# A nanobody against leukocyte cell-derived chemotaxin 2

The target is leukocyte cell-derived chemotaxin 2: MLLWWWWCLSQGRTHQGLDIVCADGSTVYAPFDVVLNGVLTVYGNPSTAQRIINTGINLQGEGLCFKLFYVSPVQTSGLIRKGQKIGTMLPMQRTYPGITSHVHVQMCDKSDPTRYF

The starting nanobody, numbered sequentially along the chain: QVQLVESGGGLVQAGGSLRLSCAASGFLYSDDYVHWYRQAPGKEREWVAAIGLRYGRTHYADSVKGRFTISRDNAKNTVYLQMNSLKPEDTAVYYCNVDRFGRGGSLYDYWGQGTQVTVSS

Folding the sequences together gives this model.
Amino acid sequence: MLLWWWWCLSQGRTHQGLDIVCADGSTVYAPFDVVLNGVLTVYGNPSTAQRIINTGINLQGEGLCFKLFYVSPVQTSGLIRKGQKIGTMLPMQRTYPGITSHVHVQMCDKSDPTRYF
Amino acid sequence: QVQLVESGGGLVQAGGSLRLSCAASGFLYSDDYVHWYRQAPGKEREWVAAIGLRYGRTHYADSVKGRFTISRDNAKNTVYLQMNSLKPEDTAVYYCNVDRFGRGGSLYDYWGQGTQVTVSS
Repeated sequence: MLLWWWWCLSQGRTHQGLDIVCADGSTVYAPFDVVLNGVLTVYGNPSTAQRIINTGINLQGEGLCFKLFYVSPVQTSGLIRKGQKIGTMLPMQRTYPGITSHVHVQMCDKSDPTRYF
Repeated sequence: QVQLVESGGGLVQAGGSLRLSCAASGFLYSDDYVHWYRQAPGKEREWVAAIGLRYGRTHYADSVKGRFTISRDNAKNTVYLQMNSLKPEDTAVYYCNVDRFGRGGSLYDYWGQGTQVTVSS
């Protein structure tokens, strides 16, 4: 499995687990061909501050089904090829002043994504 | 599914310290995030700090960096907030909150009842 760290990081070690460090406003790129399968809502009952980061996207690619949170996608459905823009990192520091901004990853079956990324 | 009980609040003079505890009686998942928020009377709830349970990654609001430390004891199912160099503006009810991603992708929020922290000048 290709490493997710190429999506947002300029260099350095791969970020393992559910959270991939990604600066607010950074472009998120496809590390392999993905099919976008609709937007998702992050918070079931968002505060005013949480509403600014309340978007994610459902994805399929490389035989995997997964979700990215805190990303505003360029489109709601369809194919995006490896290396193309998926979307933009939402301004997580506005919701949580001082946080290290990141993309959160969840597998559709809720399994641990670490073994795939 | 998770019940949270905060404790350790009280009255303290400016410059003093308090340690808050958030004890969970339900099951915490390793991928959960635990947050502290605070709310002063008549003001909006303010995010203070967070810790991810799997890797222990910590985050702090700019207003508390260098003074507050969040930590976890997974064996006791408890998260702590060590508050040092307290200021009158830290006076608030402090709440712990667990963020958990559900099957539909939405977060489920679990909240405690809060513990009062009062910092006198």

Every structure and binding effect here is computed, not measured.

## Mutant 1

The binder takes serine 30 to tyrosine in CDR1, with glycine 102 to arginine and leucine 107 to isoleucine in CDR3. Ser30 has no stable partner, the Gly102 backbone hydrogen-bonds to target Gln106, and Leu107 pairs backbones with target Val42 while resting against Val42 and Tyr43.

Predicted binding is weakened relative to the starting design, which remains the incumbent. Ile107 keeps its contacts and adds a backbone bond to target Gly44, and Tyr30 stays free. Arg102 loses the glycine's hydrogen bond, making it the likeliest culprit.

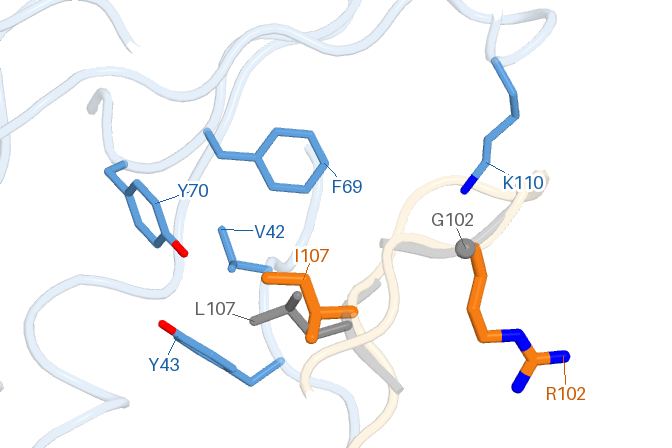
Leucine 107 to isoleucine and glycine 102 to arginine, old side chains gray and new orange, with target Val42, Tyr43 and Lys110 in blue. Only one of the repeated predictions is pictured each time, with dashes for its possible hydrogen bonds; the text counts only contacts that most of the models share.

## Mutant 2

CDR3 takes phenylalanine 101 to isoleucine, glycine 102 to valine and leucine 107 to phenylalanine. Phe101 sits against target Phe69, Tyr70 and His104, while the other two hold target Gln106, Val42 and Tyr43.

This mutant is predicted to bind far less strongly. No reliable pose emerges, so contacts cannot tell us why.

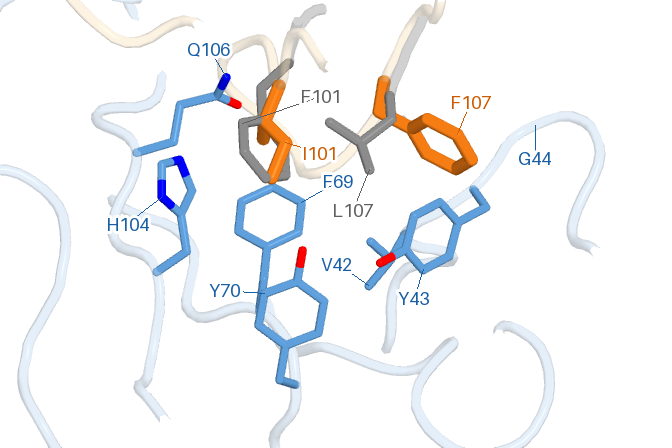
Phenylalanine 101 to isoleucine and leucine 107 to phenylalanine, overlaid on the earlier pose near target Tyr43 and Phe69.

## Mutant 3

Next come glycine 102 to tyrosine and glycine 105 to phenylalanine. Gly102 bonds to target Gln106, and Gly105 only grazes target Thr41, Val42, Lys67 and Phe69.

The mutant is expected to fall far short of the incumbent. It cannot be placed with confidence. Position 102 may need glycine's flexibility, though neither substitution is tested alone.

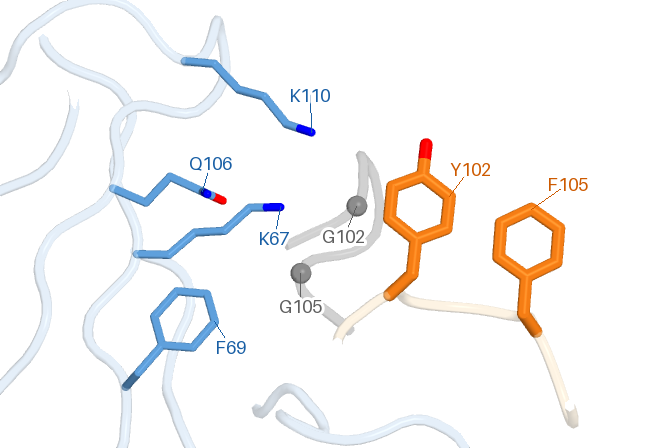
Glycine 102 to tyrosine and glycine 105 to phenylalanine, with target Lys67, Phe69 and Gln106.

## Mutant 4

The substitutions are phenylalanine 101 to tyrosine, glycine 102 to valine and leucine 107 to lysine. The old residues meet the target around Phe69, Gln106 and Val42, respectively.

With these introduced, the nanobody becomes a much weaker predicted binder. Its pose is uncertain, but losing the glycine and putting a charge on a hydrophobic patch are both plausible costs.

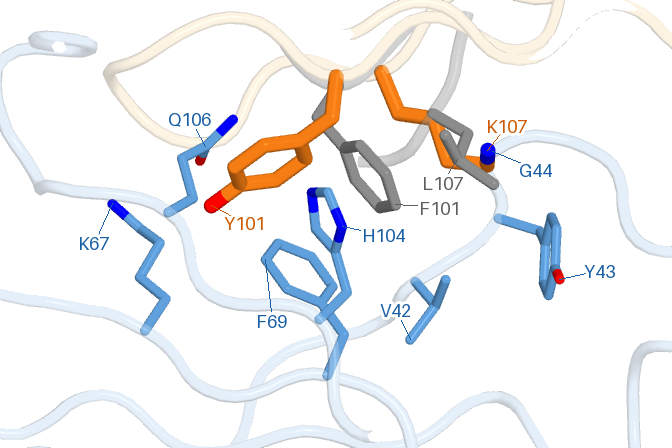
Phenylalanine 101 to tyrosine and leucine 107 to lysine, overlaid on the earlier pose near target Val42 and Phe69.

## Mutant 5

Here we have aspartate 31 to tryptophan, aspartate 99 to valine and phenylalanine 101 to aspartate. Asp31 in CDR1 leans on target Leu18. In CDR3, Asp99 brushes target Tyr96 and Phe101 meets the target's aromatic cluster around Phe69.

Modelled binding is severely impaired. There is no dependable pose, although a carboxylate at 101 seems ill suited to those rings.

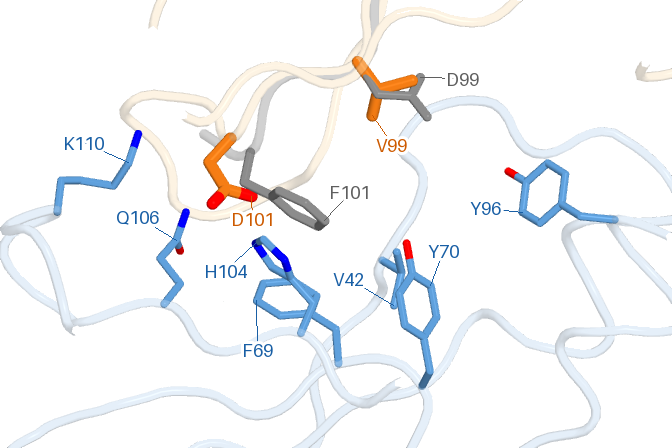
Phenylalanine 101 to aspartate and aspartate 99 to valine, overlaid on the earlier pose near target Phe69 and Tyr96.

## Mutant 6

This mutant combines arginine 54 to proline, arginine 103 to tyrosine and leucine 107 to tyrosine. Arg54 in CDR2 forms a salt bridge with target Asp112, Arg103 skims target Lys67 and Lys110, and Leu107 covers target Val42 and Tyr43.

The prediction is greatly weakened binding relative to the incumbent. With no trustworthy pose, the cause stays open.

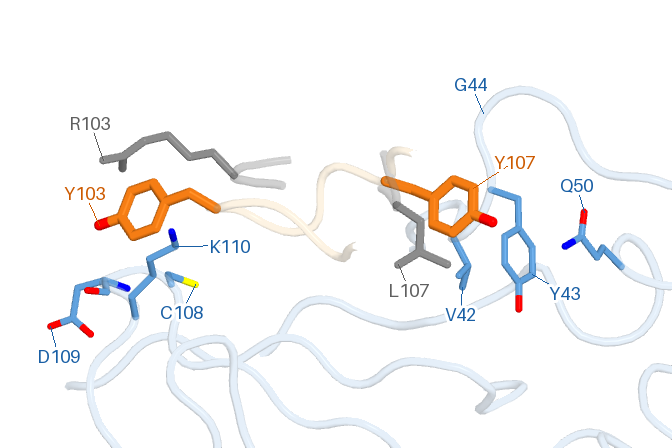
Leucine 107 to tyrosine and arginine 103 to tyrosine, with target Val42, Tyr43 and Lys110.

## Mutant 7

CDR3 takes serine 106 to glutamine and aspartate 109 to asparagine. Ser106 hardly reaches target Thr41 and Val42, and Asp109 just brushes target Asn45.

The mutant is predicted to bind more strongly and becomes the incumbent. Binder Gln106 hydrogen-bonds to target Thr41 and lies along Val42, Tyr43 and Gly44. Asn109 bonds to target Asn45 and Gln50, and binder Tyr108 settles against target Gly44.

The pose shifts, parting binder Asp31, Asp62 and Gly102 from their contacts with target Leu18, Pro97 and Gln106. Amides both donate and accept hydrogen bonds, which probably suits the exposed target backbone well enough to repay those losses.

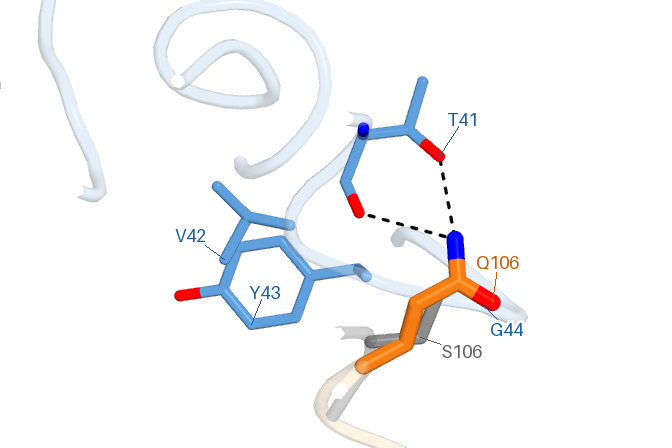
Serine 106 to glutamine, beside target Thr41 through Gly44.

## Mutant 8

Now come aspartate 31 to lysine, aspartate 32 to asparagine and arginine 54 to isoleucine. In the shifted pose, Asp31 touches target Gln16, Asp32 is free, and Arg54 grazes target His15.

The mutant is expected to roughly equal the incumbent, which is retained. Lys31 and Ile54 find no lasting partner, and Asn32 only skims target His104. These positions apparently contribute little at this stage.

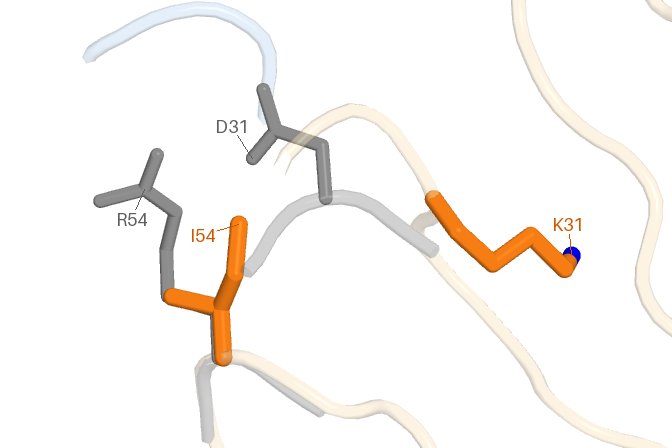
Aspartate 31 to lysine and arginine 54 to isoleucine, with the old binder overlaid on the new pose and no target residue near enough to draw.

## Mutant 9

The substitutions are leucine 53 to proline, phenylalanine 101 to tyrosine and glycine 104 to arginine. Leu53 in CDR2 is unengaged, Phe101 touches target Gln16, Phe69, His104 and Gln106, and Gly104 brushes target Lys67.

Once they are introduced, the nanobody becomes a weaker predicted binder. Tyr101 keeps target Phe69 and hydrogen-bonds to His104 but loses its other packing, while Pro53 and Arg104 gain nothing. The hydroxyl may be a poor trade for a snug fit.

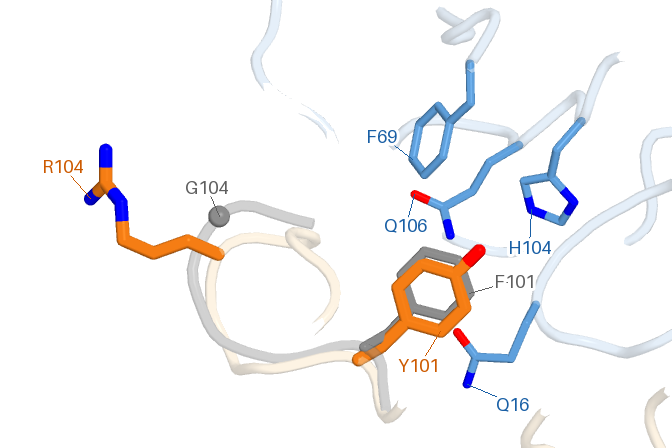
Phenylalanine 101 to tyrosine and glycine 104 to arginine, with target Phe69 and His104.

## Mutant 10

This one carries aspartate 31 to threonine, leucine 107 to glutamate and asparagine 109 back to aspartate. Asp31 touches target Gln16, Leu107 pairs backbones with target Val42 and Gly44, and Asn109 bonds to target Asn45 and Gln50.

Computed binding is heavily impaired. The pose moves, Glu107 disengages, Asp109 loses its hydrogen bonds, and binder Gln106 gives up much of its hold. The new carboxylates probably peel CDR3 away from this uncharged stretch.

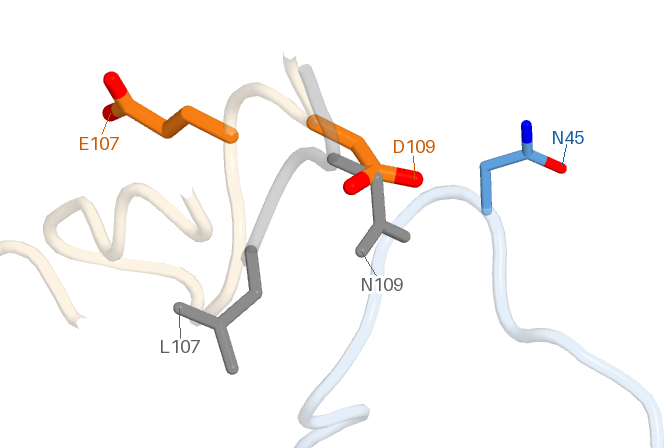
Leucine 107 to glutamate and asparagine 109 to aspartate near target Asn45, with the old binder overlaid on the new pose.

## Mutant 11

Next are histidine 59 to methionine, arginine 103 to glutamate and tyrosine 108 to glutamate. His59 in CDR2 rests on target Ile99, Arg103 is free, and Tyr108 covers target Gly44 and Asn45.

Predicted binding is sharply weakened relative to the incumbent. Met59 keeps its contact and Glu103 stays free, but Glu108 scarcely reaches the target. Binder His35 and Phe101 also lose target Tyr96 and His104, respectively. Removing the flat ring at 108 is a likely cause, perhaps compounded by added negative charge.

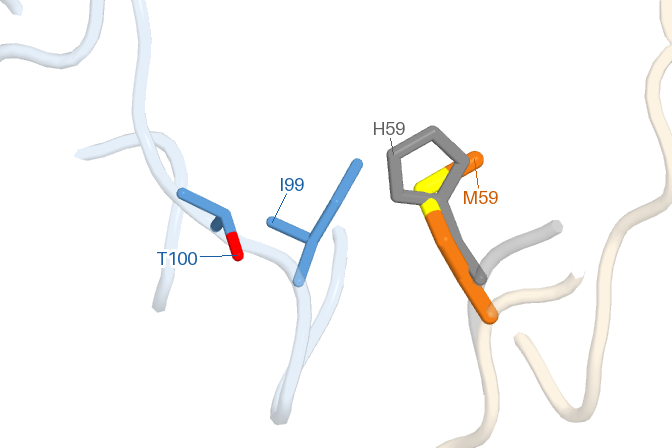
Histidine 59 to methionine, with target Ile99 and Thr100.

## Mutant 12

The binder takes tyrosine 33 to arginine in CDR1, arginine 57 to valine in CDR2 and leucine 107 to isoleucine. Tyr33 and Arg57 have no persistent contacts, while Leu107 lies on target Val42 and Tyr43.

This mutant is predicted to bind more strongly and takes over as incumbent. Arg33 forms a salt bridge with target Asp19 and a hydrogen bond with His102. Ile107 preserves the backbone pairing and extends its packing to target Phe69. Charge complementarity and better hydrophobic fit may both help, which suggests isoleucine was not the problem in mutant 1.

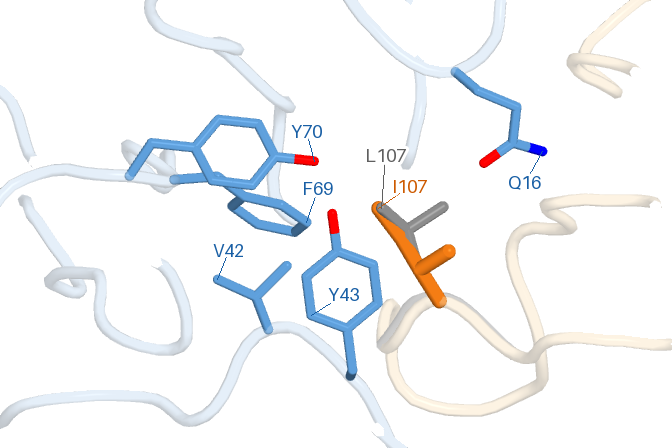
Leucine 107 to isoleucine, among target Val42, Tyr43 and Phe69.

## Mutant 13

The pair here is aspartate 31 to threonine and isoleucine 107 to glutamate. Asp31 now bonds to the backbone of target Gln16, and Ile107 sits among target Val42, Tyr43 and Phe69.

The mutant is expected to fall far below the incumbent. Glu107 keeps the backbone pairing and bonds to target Tyr70 but loses Phe69. Thr31 loses the hydrogen bond, and binder Arg54 leaves target His15. Stripping water from a carboxylate at 107 probably costs more than its new bond returns.

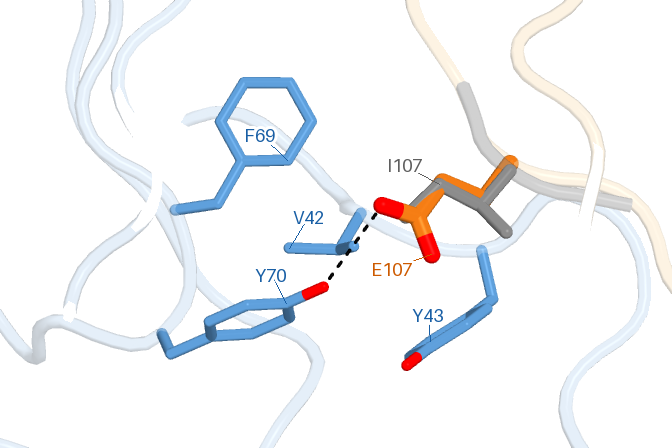
Isoleucine 107 to glutamate, with target Tyr43, Phe69 and Tyr70.

## Mutant 14

Now we have aspartate 31 to leucine, glycine 104 to leucine and isoleucine 107 to threonine. Asp31 bonds to target Gln16, the Gly104 backbone bonds to target Lys67, and Ile107 fills the hydrophobic patch.

With these in place, the nanobody becomes a far weaker binder in the model. The bonds from 31 and 104 vanish, Thr107 misses target Phe69, and binder Gln106 loses its bond to the target Thr41 backbone. The gains, including Leu31 against target Leu18 and Lys110 and a restored Arg54 salt bridge, apparently cannot compensate.

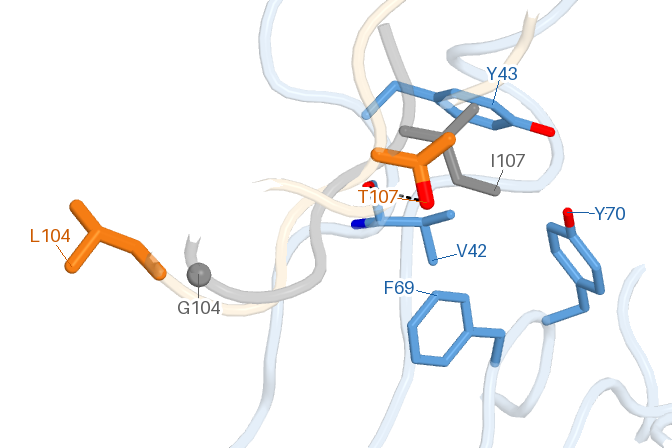
Isoleucine 107 to threonine and glycine 104 to leucine, with target Val42, Tyr43 and Phe69.

## Mutant 15

The substitutions are arginine 54 to tyrosine, phenylalanine 101 to leucine and glycine 105 to phenylalanine. Arg54 touches target His15, Phe101 meets target Gln16 and His104, and Gly105 makes only glancing contacts.

Predicted binding is improved, and this becomes the incumbent. Phe105 nestles against target Lys67, Gln106, Cys108 and Lys110, Leu101 meets target Phe69, and Tyr54 keeps His15. Binder Asp31 and Tyr55 gain hydrogen bonds to target Gln16 and Arg13, respectively.

The ring at 105 plausibly fills space that glycine left empty. It also appeared in mutant 3, where losing Gly102 or retaining the bulkier Phe101 may have masked any benefit.

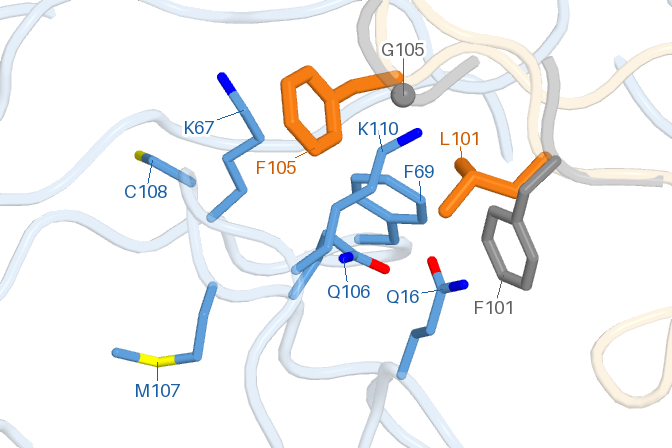
Glycine 105 to phenylalanine and phenylalanine 101 to leucine, with target Lys67, Phe69, Cys108 and Lys110.

## Mutant 16

Next come aspartate 31 to serine, tyrosine 54 to tryptophan and leucine 101 to histidine. Asp31 bonds to target His15 and Gln16, Tyr54 rests on His15, and Leu101 touches target Phe69.

The prediction is weakened binding relative to the incumbent. Ser31 loses the hydrogen bonds, Trp54 moves to target Thr14, and His101 trades Phe69 for target Gln16, His104 and Gln106. Binder Phe105 slips off target Gln106 and Cys108, so the cost may be spread across several loops.

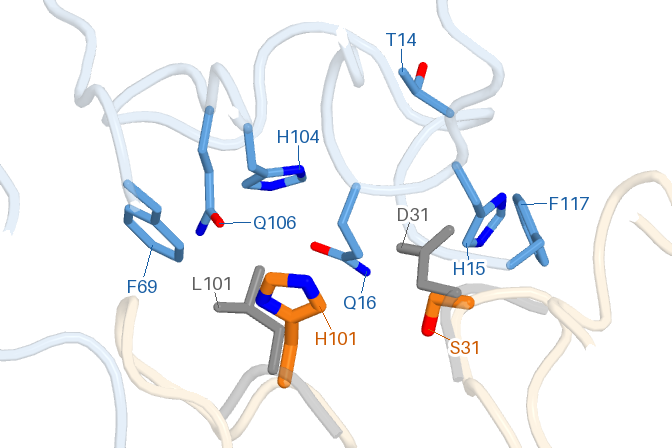
Aspartate 31 to serine and leucine 101 to histidine, with target His15, Gln16, Phe69 and His104.

## Mutant 17

The binder takes histidine 59 to glutamine and glutamine 106 to methionine. His59 touches target Ile99 and bonds to the Thr100 backbone, while binder Gln106 bonds to target Thr41 and lies along Tyr43 and Gly44.

The mutant is predicted to bind about as strongly, so the incumbent stays. Gln59 maintains the backbone bond, and Met106 exchanges its hydrogen bond for packing against target Val42. Elsewhere, binder Asp62 regains target Pro97 as Arg33 loses target His102. The trades appear to cancel.

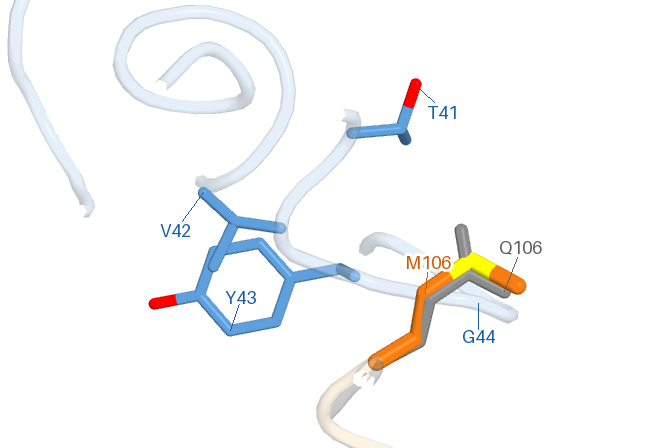
Glutamine 106 to methionine, beside target Thr41 through Gly44.

## The final design and what the target wants

Mutant 15 is the overall best. It includes the substitutions of mutants 7 and 12, has a confidently modelled interface, and is predicted to bind far better than the starting nanobody.

Its sequence: QVQLVESGGGLVQAGGSLRLSCAASGFLYSDDRVHWYRQAPGKEREWVAAIGLYYGVTHYADSVKGRFTISRDNAKNTVYLQMNSLKPEDTAVYYCNVDRLGRGFQIYNYWGQGTQVTVSS

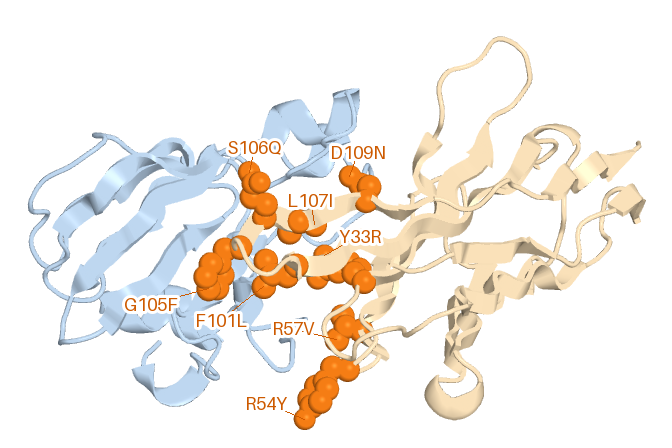
The final complex, with the target pale blue, the binder pale orange and side chains that differ from the start as orange spheres.

The predictions favor a CDR3 laid along target Thr41 through Asn45. That calls for an aliphatic residue at binder 107, preferably isoleucine, a long neutral side chain at 106, a ring at 108 and an amide at 109. They also favor Leu101 against target Phe69, together with Phe105 among target Lys67, Cys108 and Lys110.

Outside CDR3, the favored design pairs Arg33 with target Asp19, and sets Asp31, Tyr54 and Tyr55 along target Arg13 through Gln16. Binder His35, His59 and framework Trp47 and Lys65 hold target Tyr96 through Thr100, with glutamine apparently tolerated at 59.

Because the substitutions came in groups, individual preferences remain inferences. Still, the predictions argue against replacing Gly102 or Gly104, placing polar residues at 101 or 107, and putting carboxylates at 107 through 109.